The surface of Bacillus exosporium protein D covered by this nanobody was a stretch of β-strands and neighbouring loops, rich in threonine and other polar residues, with exposed leucine and proline among them.

Target: MSVFLETTAPQTVFEDFTNNHNKTLIQLFVVGMSAPVQVTILTRRSSVPITTTLQPVQTKIFQVEDFQSLTLTKQEGSTSVVSLFVQKTFCIYCNDNNDSCDEYYHECN

Starting nanobody: DVQLQESGGGLVQAGGSLRLSCAASGSVSNFVFMGWWRQAPGKEREFVARILNTGGTYLADSVKGRFTISIDSAENTLALQMNRLKPEDTAVYYCFAYYLSDYWGQGTQVTVSS

Numbering is sequential along each chain, not by an antibody scheme. At the start, the binder's CDR1 lay over target P10, T40, L42, P49 and T71. CDR2 reached from target T12 and E15 across Q68 to the loop around R44, while CDR3 sat by target Q38 and T73. All structures and binding outcomes here were computed, and none was measured. Each variant was compared with the parent, meaning the best design up to that point.

## Variant 1: T57I

T57I in CDR2 was inferior to the parent by the score. The threonine had only grazed target Q68, yet with isoleucine the complex could not be modelled with confidence. So small a contact did not explain the loss.

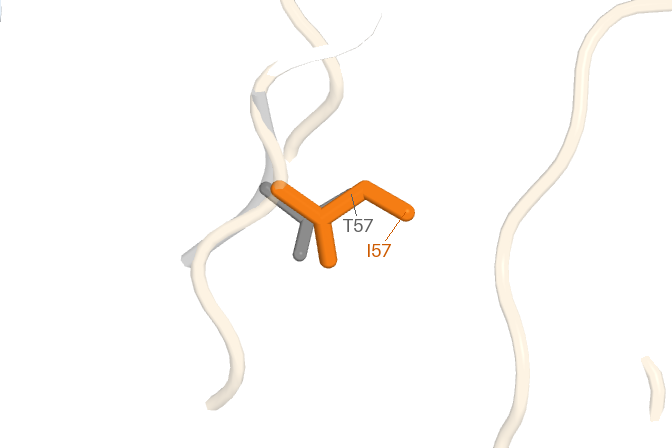
Close-up of T57I with no target residue near enough to draw; in the close-ups, old side chains are gray, new ones orange and target residues blue. In every panel, a dashed line is a polar contact in that particular model; a bond that most other predictions lack is treated as absent in the text.

## Variant 2: L52N and T57I

Pairing L52N with T57I gave a design far superior by the score. Binder L52 had packed against target L42, Q68 and S69, whereas N52 hydrogen-bonded to E15 and S69. The backbone of binder I57 bonded to target Q68, and binder N53 gained a bond to target T12.

Since T57I alone had lost ground, L52N made the difference in this background, probably because an amide suited these polar neighbours better than a hydrocarbon. Whether isoleucine was needed remained open. Both mutations were carried forward.

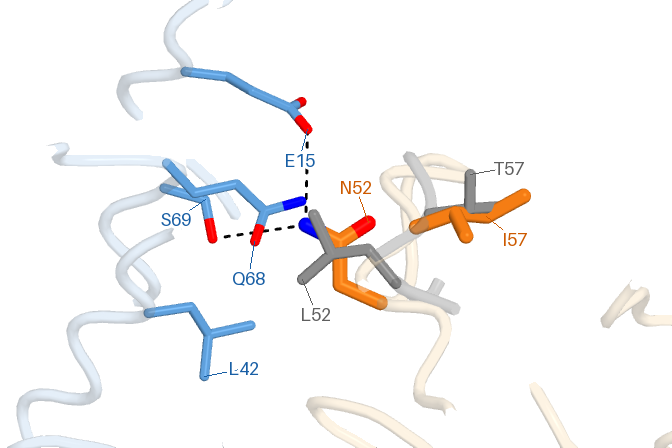
L52N and T57I with target E15, L42, Q68 and S69.

## Variant 3: Y58S and Y99W

By the score, Y58S with Y99W was far inferior. In CDR2, Y58 had rested on target R44 and S46, while serine merely brushed Q68. In CDR3, Y99 had hydrogen-bonded to target T8 and packed against P10 and T73, and tryptophan kept only P10. Both edges of the interface lost contacts, so neither mutation could be singled out.

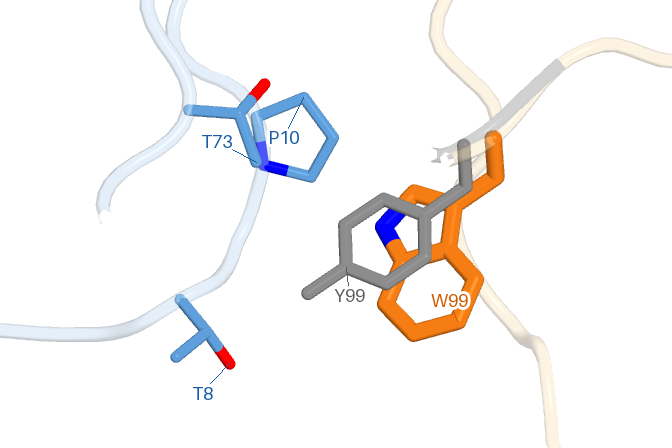
Y99W with target T8, P10 and T73.

## Variant 4: S29D and L100R

The combination of S29D and L100R was inferior by the score. In CDR1, S29 had hardly reached target P10, and aspartate found no lasting contact. In CDR3, L100 had packed against target Q38 and T73 and bonded to Q38 through its backbone. Arginine bonded instead to the backbone of target K74, possibly a poor trade, although the aspartate could also have contributed.

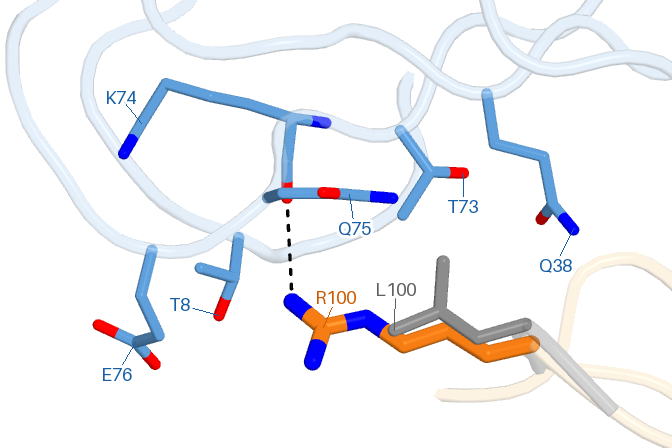
L100R with target T8, Q38, T73, K74, Q75 and E76.

## Variant 5: N53I

N53I left the design inferior by the score. This CDR2 asparagine had hydrogen-bonded to target T12, while isoleucine packed against P10. A hydrocarbon side chain cannot partner a threonine hydroxyl, and the new packing apparently did not make up for the lost bond.

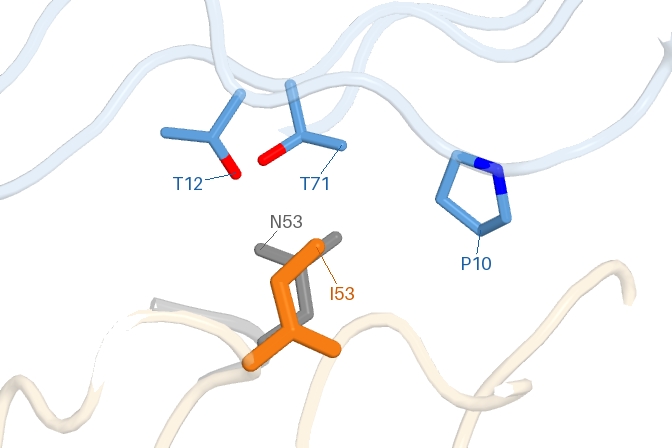
N53I with target P10, T12 and T71.

## Variant 6: Y58G and L100Y

Y58G together with L100Y proved far inferior by the score, and no reliable pose emerged. Glycine removed the ring that had lain on target R44 and S46, while tyrosine added bulk where leucine had met target Q38 and T73. Either could have mattered, though this was the second large loss involving removal of binder Y58.

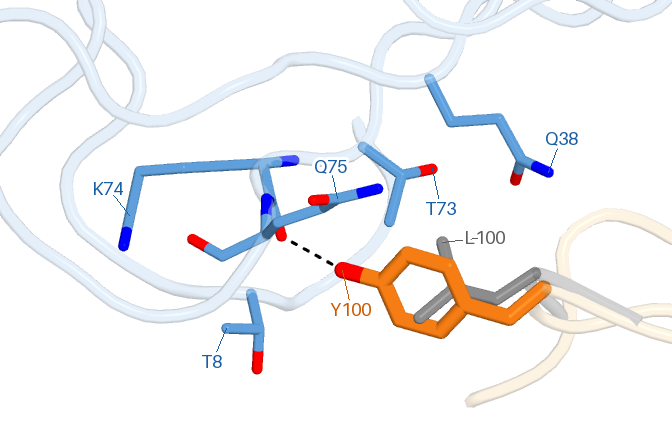
L100Y with target T8, Q38, T73, K74 and Q75.

## Variant 7: F33W

With F33W in CDR1, the design was inferior by the score. Both rings packed against target L42 and P49, so the contacts did not account for the difference. Perhaps phenylalanine already filled this small hydrophobic patch, leaving the larger indole nothing to gain.

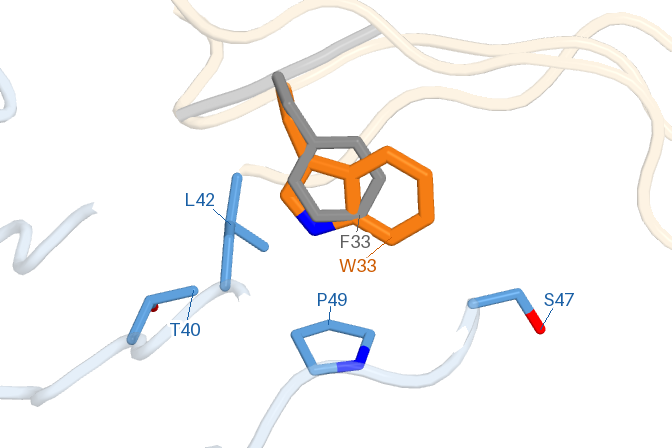
F33W with target T40, L42, S47 and P49.

## Variant 8: F33G and T54V

The variant carrying F33G and T54V was far inferior by the score and had no dependable pose. Glycine stripped away the ring that had covered target L42 and P49. In CDR2, T54 had packed against target T12 and hydrogen-bonded to E15, and valine has a similar shape but no hydroxyl. Either loss was a plausible cause.

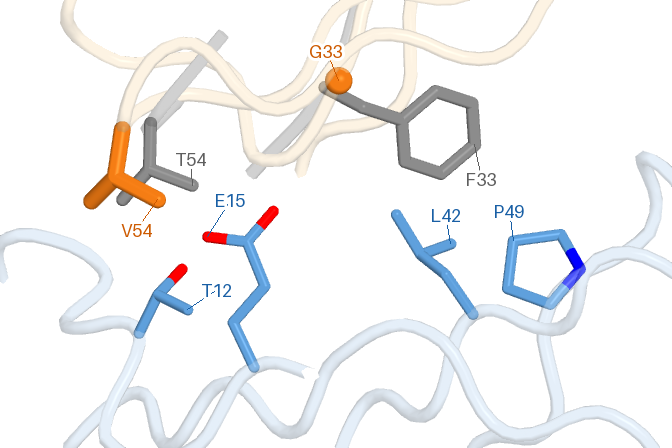
T54V and F33G with target T12, E15, L42 and P49.

## Variant 9: G56S

G56S was about level with the parent by the score. The CDR2 glycine had skimmed target E15 and Q68, and serine added a hydrogen bond to E15. That carboxylate already had binder N52 and T54 as partners, which may be why a third added little. Glycine stayed.

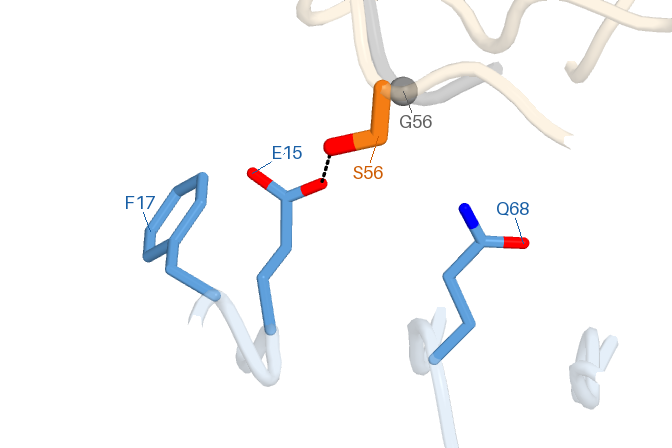
G56S with target E15, F17 and Q68.

## Variant 10: Y98F and Y99S

Two CDR3 mutations, Y98F and Y99S, made the design superior by the score. Y98 had hydrogen-bonded to target Q38 and packed against Q38 and T51. Without the hydroxyl, F98 lay on target T40 and P49. S99 gave up the tyrosine's contacts with target T8, P10 and T73, but its backbone bonded to Q38.

The loop may have settled more comfortably with a smaller residue at 99, although the two effects were not separated. Both mutations passed into the new parent.

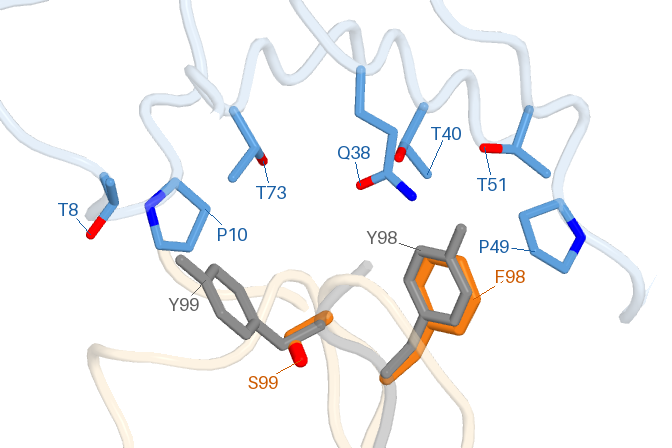
Y98F and Y99S with target T8, P10, Q38, T40, P49, T51 and T73.

## Variant 11: V32W

V32W in CDR1 came out far inferior by the score, with no trustworthy pose. Valine had nestled against target P10, T40 and T71. Strands offer little give, so tryptophan was probably too large for that space.

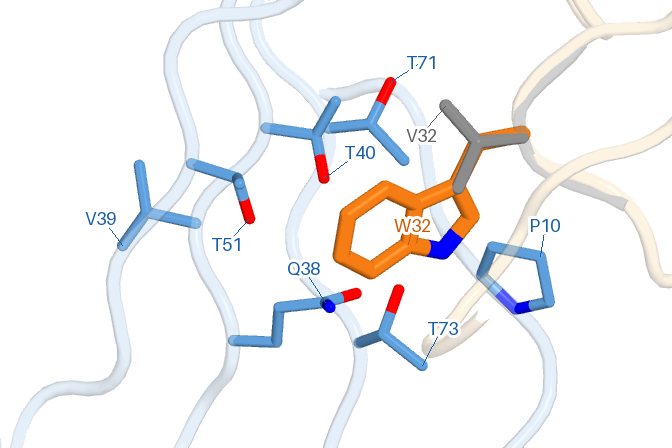
V32W laid onto the earlier design's pose, with target P10, Q38, V39, T40, T51, T71 and T73.

## Variant 12: F33W and R50H

By the score, F33W plus R50H was far inferior, and the binder could not be placed confidently. In CDR2, R50 had packed against target L42 while hydrogen-bonding to Q68 and the backbone of T43 and S46. Histidine is shorter and could hardly span those partners. F33W, over target L42 and P49, had cost less by itself in an earlier parent, suggesting that R50H added to the damage.

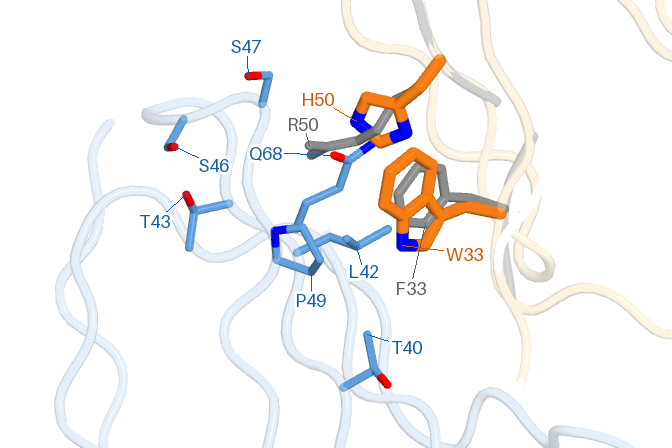
R50H and F33W laid onto the earlier design's pose, with target T40, L42, T43, S46, S47, P49 and Q68.

## Variant 13: R50Y

R50Y on its own was far inferior by the score and yielded no convincing pose. Tyrosine might still cover target L42, but one hydroxyl cannot replace a guanidinium group bonding to T43, S46 and Q68. This single mutation pointed to binder R50 as an anchor.

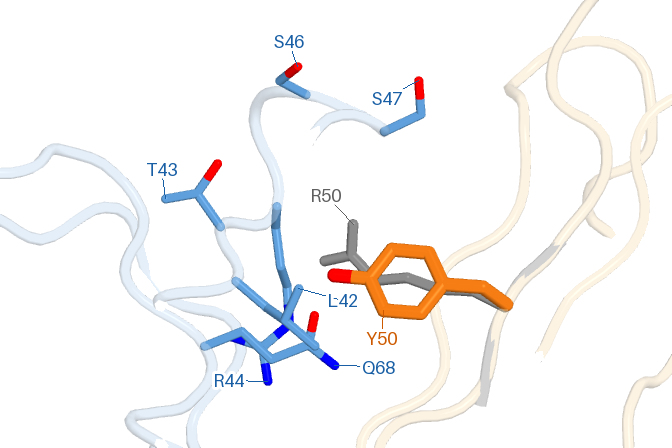
R50Y laid onto the earlier design's pose, with target L42, T43, R44, S46, S47 and Q68.

## Variant 14: N53Q and F98S

N53Q with F98S was roughly equal to the parent by the score. Glutamine kept the asparagine's bonds to target T12 and the P10 backbone, added one to the T12 backbone, and packed against both residues. Serine lost the phenylalanine's packing on target T40 and P49 and made no stable contact. A gain may have offset a loss, or both may have been minor. Neither mutation was kept.

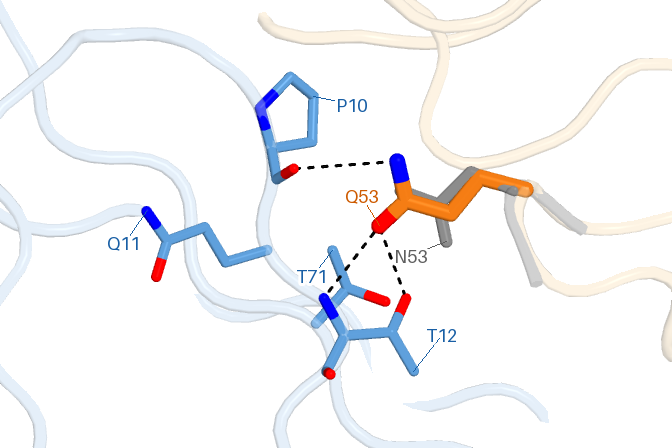
N53Q with target P10, Q11, T12 and T71.

## Variant 15: R50V and I57T

Combining R50V with the reversion I57T was far inferior by the score, leaving the pose uncertain. Valine could supply none of the arginine's hydrogen bonds to target T43, S46 and Q68. Binder I57 had bonded to Q68 through its backbone, which threonine could in principle do too. Given R50Y, the missing arginine was the likelier cause, though it was not isolated here.

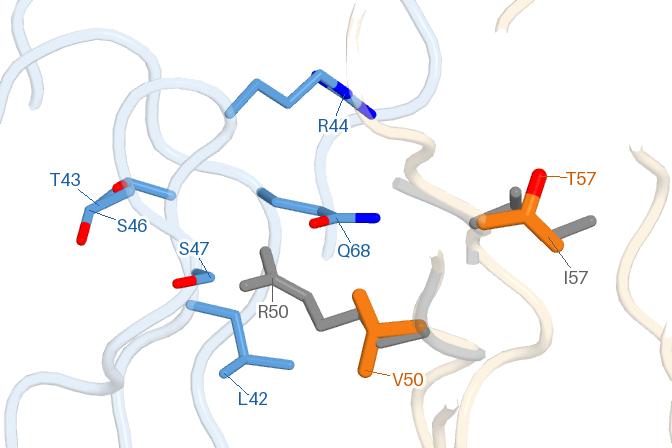
R50V and I57T laid onto the earlier design's pose, with target L42, T43, R44, S46, S47 and Q68.

## Variant 16: L100G

L100G was superior by the score. In this parent the leucine packed only against target Q38, which glycine scarcely reached, and binder V32 also lost its packing on target P10. Lost contacts did not explain a gain. Glycine may have eased crowding or let CDR3 turn more freely, which would fit the losses of the paired variants carrying arginine or tyrosine here. L100G was carried forward.

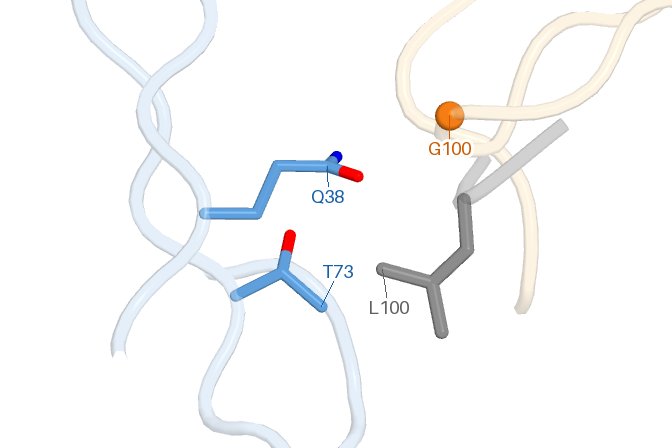
L100G with target Q38 and T73.

## Variant 17: F31Y

F31Y in CDR1 made little difference by the score. Both rings only brushed target P10, and the added hydroxyl found no partner on the target. The parent was retained.

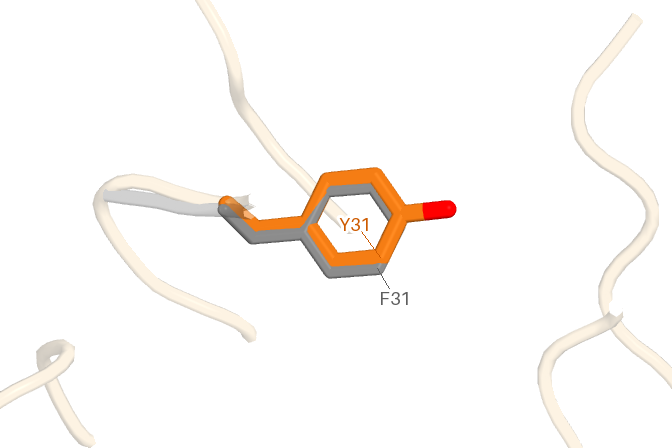
F31Y, with no target residue near enough to draw.

## The resulting design

The best design overall was variant 16, carrying L52N, T57I, Y98F, Y99S and L100G. It was far superior to the starting nanobody by the score, and its predicted interface was moderately confident.

Final nanobody: DVQLQESGGGLVQAGGSLRLSCAASGSVSNFVFMGWWRQAPGKEREFVARINNTGGIYLADSVKGRFTISIDSAENTLALQMNRLKPEDTAVYYCFAFSGSDYWGQGTQVTVSS

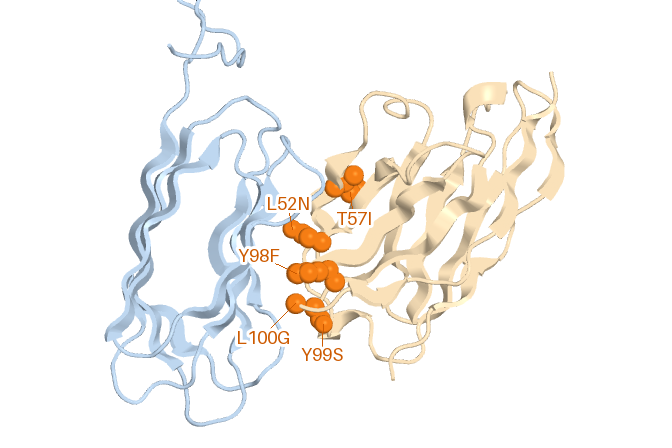
The whole final complex, with the target pale blue, the binder pale orange and side chains that differ from the start as orange spheres.

The predictions favored a polar CDR2. Binder R50 tied together target L42, T43, S46 and Q68, and every variant replacing it fell far behind. Asparagine at 52 suited target E15 and S69, an amide at 53 suited T12 and the P10 backbone, and the hydroxyl of T54 served E15. The backbone at binder 57 met target Q68, and the ring of Y58 lay on R44. T54 and Y58 were only changed alongside other mutations, so their importance was less certain.

Beside this network, the predictions favored closely sized hydrophobic residues: valine at binder 32 against target T40 and T71, and phenylalanine at 33 over L42 and P49. In CDR3, the favored combination put F98 on target T40, P49 and T51, followed by small residues, with the S99 backbone bonded to target Q38 and glycine at 100. The changes to avoid were tryptophan at 32 or 33, a hydrocarbon at 53, any loss of R50, and probably bulk at 99 or 100.